# Designing a minibinder for the sulfur carrier protein ThiS

The target is the bacterial sulfur carrier protein ThiS: MTEPALATLAITVNGEPRRIPAGARVAELIGQLGLAGRRVAVAIGREVVPRSQHALRTLRDGDRVEILEAVGGG

The starting binder is: QSYRLTLKGGRFELELGDRTFTAEATKRTNNAVLARVTDDDLTAFFGLDYDNGLLMALVFDKDGKPILRAVAEFPEDDDDAEATAKGIRVTEIQ

In silico complex, binder last:
Amino acid sequence: MTEPALATLAITVNGEPRRIPAGARVAELIGQLGLAGRRVAVAIGREVVPRSQHALRTLRDGDRVEILEAVGGG
Amino acid sequence: QSYRLTLKGGRFELELGDRTFTAEATKRTNNAVLARVTDDDLTAFFGLDYDNGLLMALVFDKDGKPILRAVAEFPEDDDDAEATAKGIRVTEIQ
């Protein structure tokens, strides 16, 4: 039984405020947004976070995250 | 607002309406290439995620207001690949 809700971070995603548990990584944010398994480009602080780093890069309080889904043309 | 985002010969290019932003790819980390350019009142940030095969451009005005968030597909087997963003939706996260 864990109570992680008391330790959260304030970040932005595409300019919108969002709270996320402390210690969360980019991959966990992607999952929270319903984008798991989709091709997404991620930047933090206007610097690309490649897919190989999504599971490794820990989010920090005040991070400015940009997440864009590539949707193929029809 | 239509746009075209490409990477040719180590140079990012973003066509946004009648404006064109270009920048040399000057930094490489963990399968990513980064570039930045400021032109008058706008700053464009470019990136390439080799793991995903995606080009990214972010454009902000002088006050930090977002003007464009763009992504385009990039063929992974070509260093000088040209990719054109077409109909790519910037996902607004709820």

Every structure and binding effect described here is computed, not measured.

## Around the target's Arg46

With aspartate in place of the binder's Gly64, is binding to the target tightened or loosened? Tightened, the prediction says. The glycine sits in a loop and only grazes the target's Arg46, whereas aspartate forms salt bridges with the target's Arg46 and Arg64. Elsewhere, the binder's Leu58 settles against Arg46, and its Asp51 gains a hydrogen bond to the backbone of the target's Arg51. The likely reason for the gain is that a negative charge now meets a positive patch. The change is carried forward.

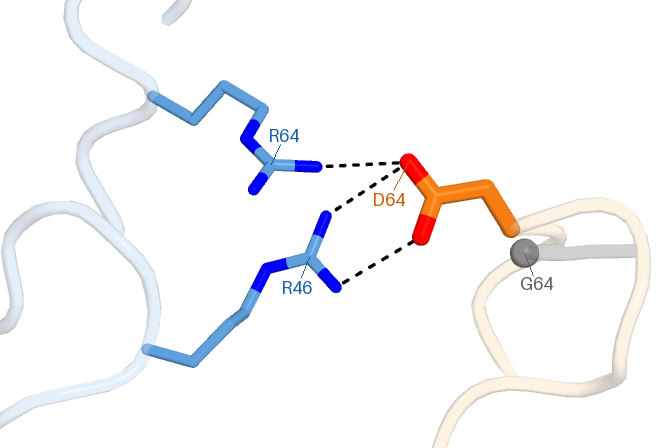
Aspartate in place of Gly64, with the old residue in gray, the new one in orange and the target's Arg46 and Arg64 in blue. Dashes in these pictures mark polar contacts in a single prediction; the text goes by what most predictions agree on, which may be fewer bonds.

Do tyrosine in place of the binder's Phe60 and proline in place of its Glu76 raise, lower or preserve binding? They preserve it, as modelled. On its strand, tyrosine rests against the target's Arg46 as phenylalanine does, and adds a hydrogen bond to the target's Glu66. Loop position 76 makes no lasting contact with either residue. Neither change is kept.

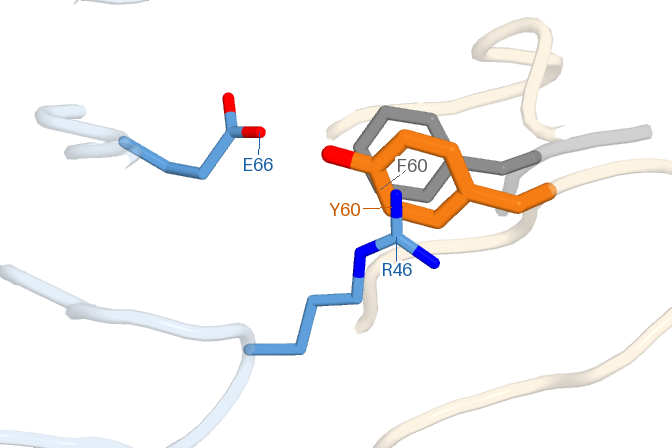
Tyrosine in place of Phe60, with the target's Arg46 and Glu66.

Which way does binding move with tyrosine in place of the binder's Phe45? Nowhere; the predicted strength stays about flat. Either ring at this strand position lies against the target's Arg46, and the added hydroxyl finds no new partner. The best design so far keeps phenylalanine.

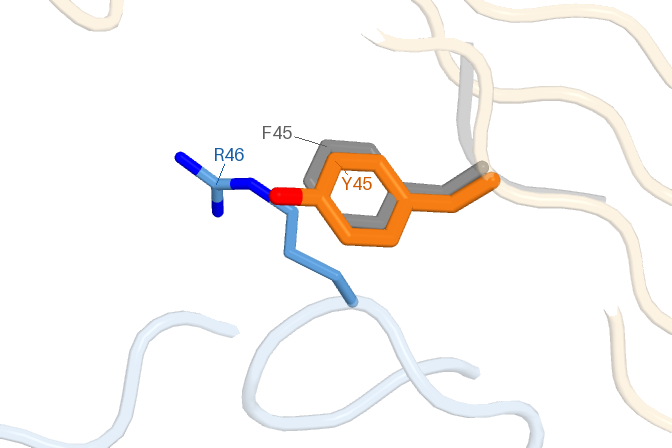
Tyrosine in place of Phe45, with the target's Arg46.

## The strands facing the target's Val48 and Ala41

With phenylalanine in place of its Leu34 and aspartate in place of its Leu48, would the binder hold on more firmly? No, it is expected to hold far less firmly. Before the changes, Leu34 lies against the target's Glu47 and Val48, while Leu48, on the next strand, just brushes that valine. Afterward the complex cannot be modelled reliably, so there are no new contacts to read. A charge in a hydrophobic spot could disturb the fold or the interface, but this trial cannot separate the two changes. Both are dropped.

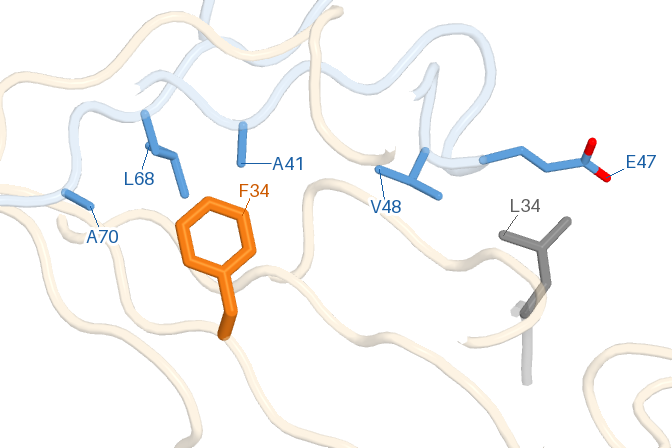
Phenylalanine in place of Leu34, with the variant laid onto the earlier design's pose beside the target's Ala41, Glu47, Val48, Leu68 and Ala70.

Imagine a binder that differs from the best design so far only by tryptophan in place of Leu34: how would its affinity compare? Its predicted affinity is lower. Tryptophan covers the target's Glu47 and Val48, as leucine does, and the binder's Ala32 gains contact with Val48. However, the binder's Met56 loses touch with the target's Glu66, and its Leu58 with the target's Arg46. In this setting the bulkier ring may shift how the two proteins sit together. Leucine stays.

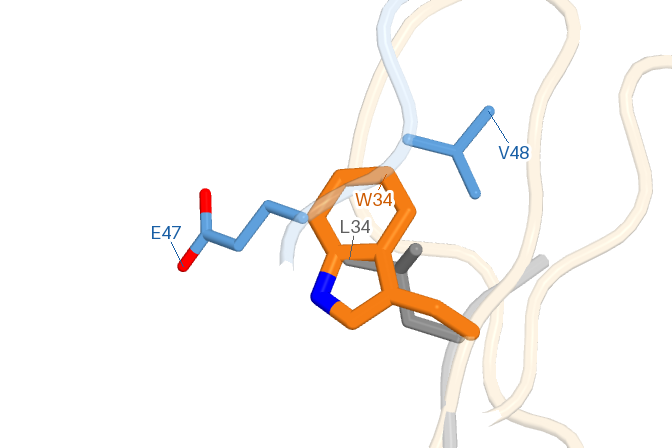
Tryptophan in place of Leu34, with the target's Glu47 and Val48.

Does tyrosine in place of the binder's Phe74 tighten or loosen binding? Seemingly neither, according to the computation. Neither ring at this loop position keeps up a contact with the target, so the hydroxyl has nothing there to bond with. The change is set aside.

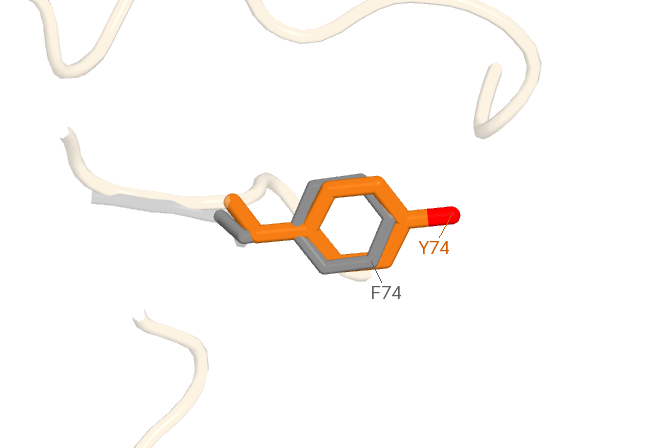
Tyrosine in place of Phe74, with no target residue close enough to draw.

Does threonine in place of the binder's Leu54 raise, lower or preserve binding? It is predicted to preserve it. From its strand, leucine reaches the target's Arg39, Val40, Ala41 and Ala70, while the smaller, more polar threonine touches only Arg39. Meanwhile the binder's Asn52 comes against Arg39 and its Val71 against Ala41, which may make up for the loss. Leucine is retained.

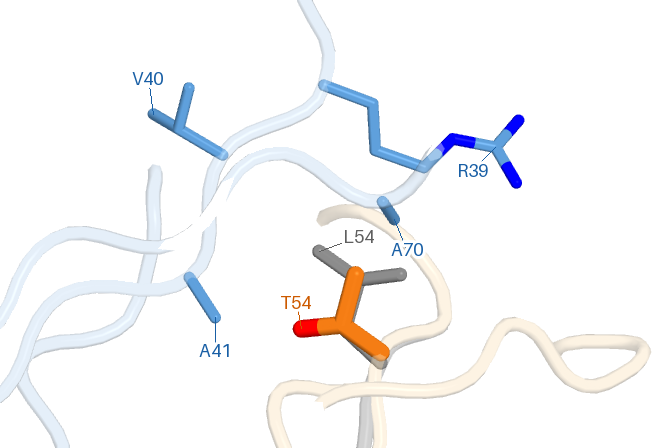
Threonine in place of Leu54, with the target's Arg39, Val40, Ala41 and Ala70.

In which direction does binding move with phenylalanine in place of the binder's Leu34 and tyrosine in place of its Ile93? Computed binding stays about level. Phenylalanine keeps leucine's contacts with the target's Glu47 and Val48. Ile93, in a loop, has no stable contact in the best design so far, but tyrosine reaches the target's Asn14 and Glu66 and hydrogen-bonds to the latter.

Other contacts are traded. The binder's Arg69 moves its hydrogen bond from the backbone of Asn14 to the side chain and loses packing against Glu66. Its Arg89 bonds to the backbone of the target's Glu69, and its Met56 leaves the target's Leu68. Since phenylalanine is tolerated here, suspicion for the earlier large drop falls on aspartate at binder position 48, although that change is never tried alone. Neither change goes forward.

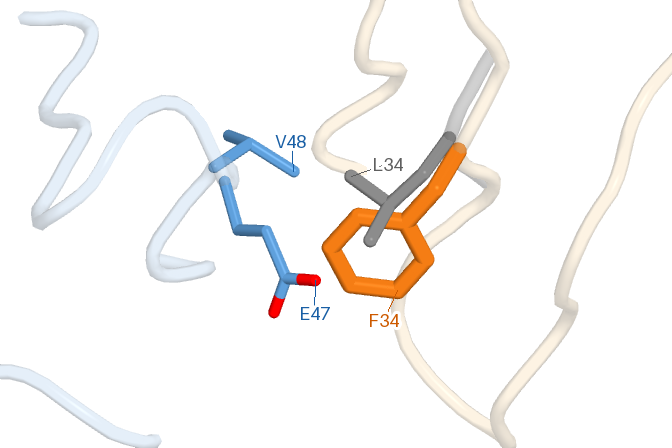
Phenylalanine in place of Leu34, with the target's Glu47 and Val48.

Would the binder grip more firmly with tryptophan in place of its Leu34 and tyrosine in place of its Phe45? Yes, the modelled grip is firmer. Tryptophan again lies against the target's Glu47 and Val48, but now also hydrogen-bonds to the backbone of Val48, something its ring NH can do and leucine's side chain cannot. Tyrosine keeps the contact with the target's Arg46.

On their own, tryptophan lowers predicted binding and tyrosine leaves it about the same, so the gain belongs to the pair. Tyrosine may help the larger ring settle into a bonding position, though the contacts do not show how. Both changes join Asp64 in the best design so far.

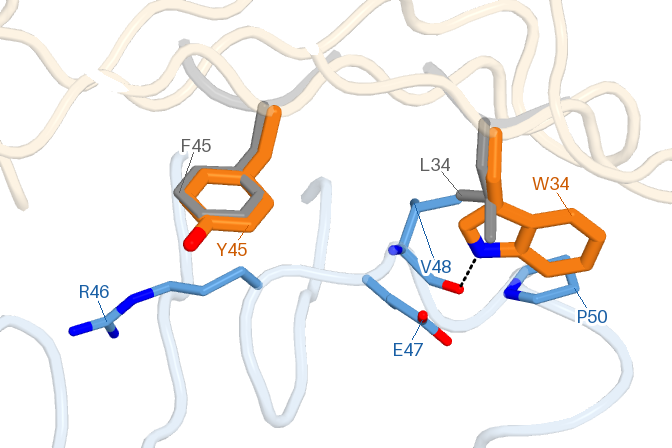
Tryptophan in place of Leu34 and tyrosine in place of Phe45, with the target's Arg46, Glu47, Val48 and Pro50.

## Near the target's Pro50, Glu66 and Leu68

Picture the best design so far with histidine in place of Asn31 and tyrosine in place of Phe60: how would its affinity compare? The expected affinity is roughly unchanged. Histidine, in a loop, keeps asparagine's contact with the target's Pro50 and adds a hydrogen bond to the target's Ser52. Tyrosine stays against the target's Arg46 and again bonds to its Glu66. Such bonds may do little more than replace bonds to water. Neither change is adopted.

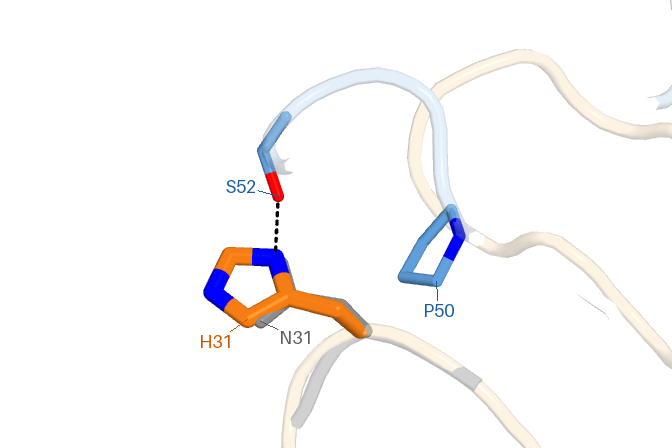
Histidine in place of Asn31, with the target's Pro50 and Ser52.

With leucine in place of the binder's Ala70, is binding tighter or looser? Neither, by the look of the prediction. At this strand position, alanine and leucine alike only skim the target's Leu68, so the extra bulk brings no new packing. Alanine remains.

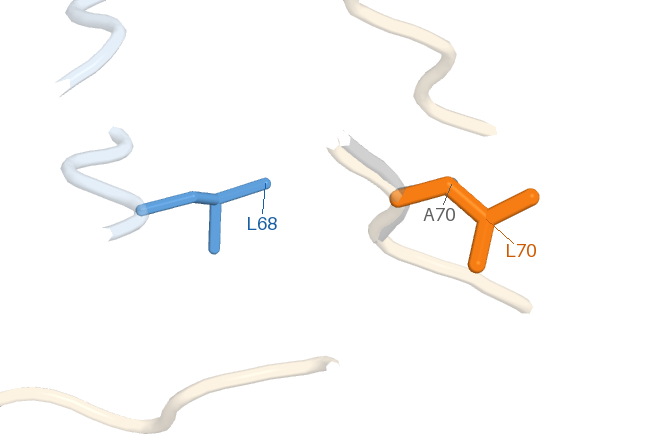
Leucine in place of Ala70, with the target's Leu68.

Does tyrosine in place of the binder's Phe60, this time alone, raise, lower or preserve binding? It preserves computed binding. The ring still meets the target's Arg46, and the hydrogen bond to the target's Glu66 returns. With no second change to mask it, that bond appears to add little, perhaps because a glutamate gives up favorable contact with water to form it. Phenylalanine stays.

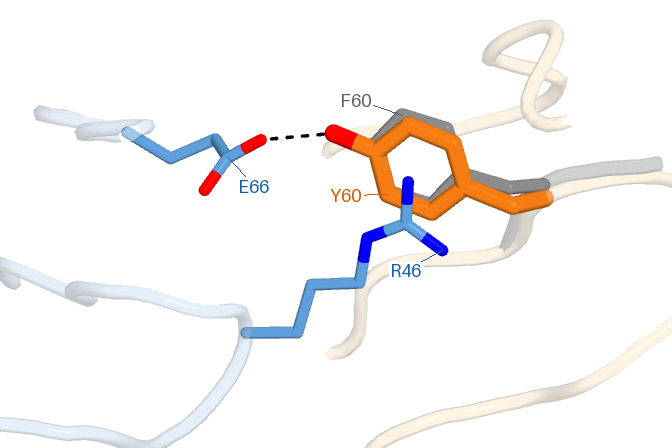
Tyrosine in place of Phe60, with the target's Arg46 and Glu66.

Which way does binding go with tyrosine in place of the binder's Phe74, now that Trp34 and Tyr45 are present? It stays flat in the model. As before, neither ring holds a contact with the target, and the change is not kept.

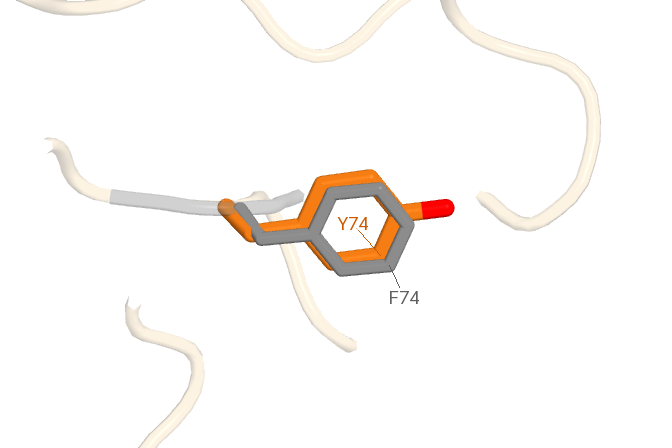
Tyrosine in place of Phe74, again with no target residue near enough to show.

## The binder's strands and loops, and the target's Arg39

Would the binder hold more firmly with lysine in place of both its Arg36 and its Arg89? No, about as firmly as before, the computation suggests. Both changes conserve the positive charge, and neither the strand position 36 nor the loop position 89 engages the target steadily before or after. A hydrogen bond appears between the binder's Asn52 and the target's Arg51, without evident benefit. The arginines stay.

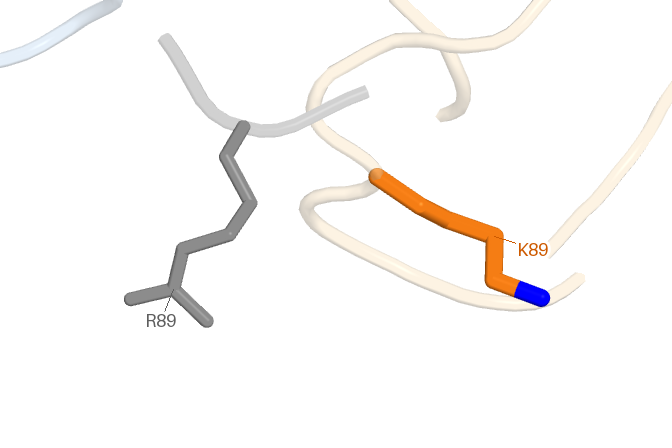
Lysine in place of Arg89, with the old binder laid onto the new pose and no target residue close enough to draw.

Suppose the binder has alanine in place of Val33 and lysine in place of Arg36: how would its affinity compare? Predicted affinity is comparable. Valine and alanine both make only glancing contact with the target's Val48, so there is probably little packing to lose. Position 36, on the same strand, again has no regular partner on the target. Both changes are left behind.

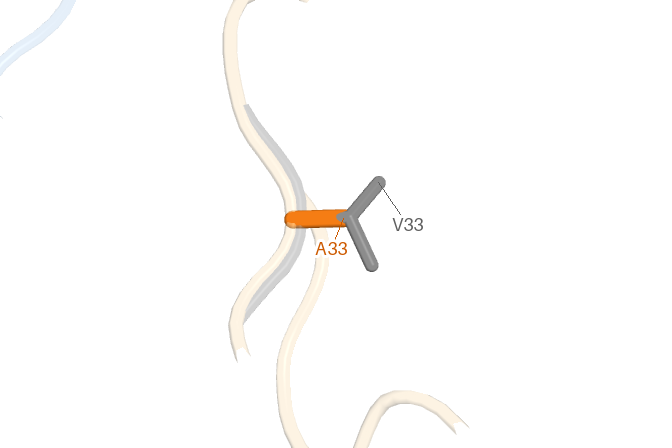
Alanine in place of Val33, with no target residue near enough to be drawn.

Is binding tightened or loosened by serine in place of the binder's Glu73? Apparently neither, as modelled. Glutamate, on a strand, lies against the target's Arg39 and forms a salt bridge with it. Serine offers that arginine a hydrogen bond instead, which suggests that a neutral polar partner is enough there. Glutamate is retained.

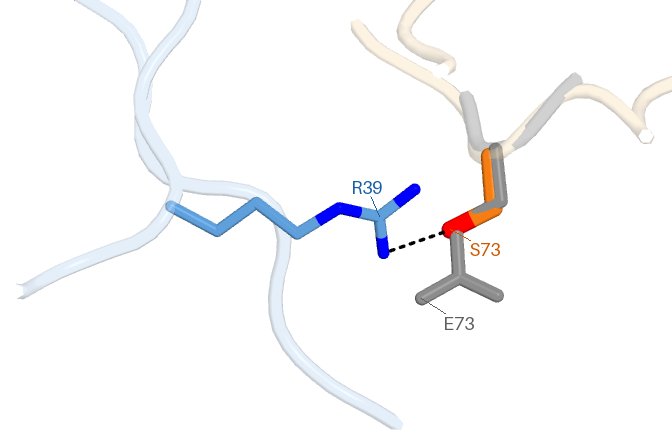
Serine in place of Glu73, with the target's Arg39.

Do valine in place of the binder's Ile88 and lysine in place of its Arg89 raise, lower or preserve binding? They are expected to preserve it. Both are conservative loop changes, and neither position has a persistent target contact before or after. Neither is carried forward.

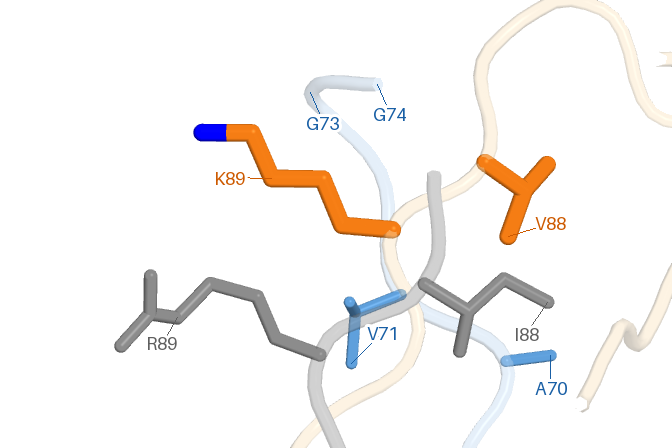
Valine in place of Ile88 and lysine in place of Arg89, with the old binder laid onto the new pose near the target's Ala70, Val71, Gly73 and Gly74.

## What ThiS wants from a binder

The best design overall carries Trp34, Tyr45 and Asp64. It is predicted to bind far better than the starting binder, and its interface is modelled with confidence.

Its sequence is: QSYRLTLKGGRFELELGDRTFTAEATKRTNNAVWARVTDDDLTAYFGLDYDNGLLMALVFDKDDKPILRAVAEFPEDDDDAEATAKGIRVTEIQ

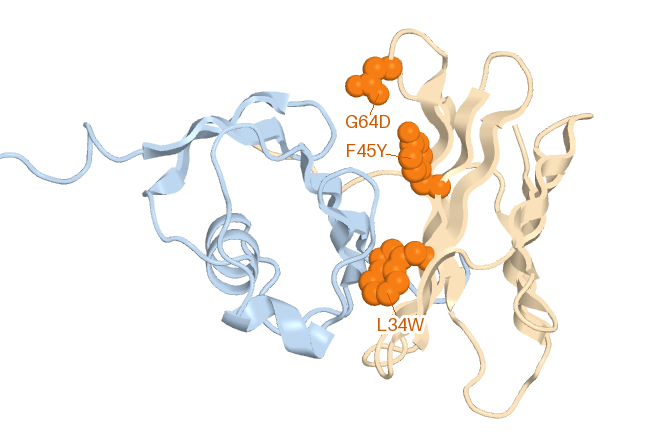
The whole final complex, with the target in pale blue, the binder in pale orange and the side chains that differ from the start as orange spheres.

The predictions favor an acidic side chain at binder position 64, facing the target's Arg46 and Arg64. They also favor tryptophan at 34, lying against the target's Glu47 and Val48 and bonding to the Val48 backbone, but only together with tyrosine at 45. Aromatic rings at 45 and 60 rest against Arg46, and either phenylalanine or tyrosine serves at 60.

The rest of the modelled interface is mostly inherited and untested. The binder's hydrophobic Leu54, Met56, Leu58 and Val71 cover the target's strands around Ala41, Ala43, Glu66 and Leu68, although threonine is tolerated at 54. The binder's Asp49, Asp51, Asn52 and Gly53 supply hydrogen bonds to the target's Arg39, Val40, Arg51 and Ser52. The binder's Arg69 pairs with the target's Glu66, and position 73 meets Arg39 about equally well with glutamate or serine.

The predictions argue against tryptophan at 34 without its tyrosine partner, and strongly against phenylalanine at 34 combined with aspartate at 48, where keeping a hydrophobic residue looks safer. They show little reward for extra hydrogen bonds from positions 31 and 60, or for conservative changes at positions that hardly meet the target.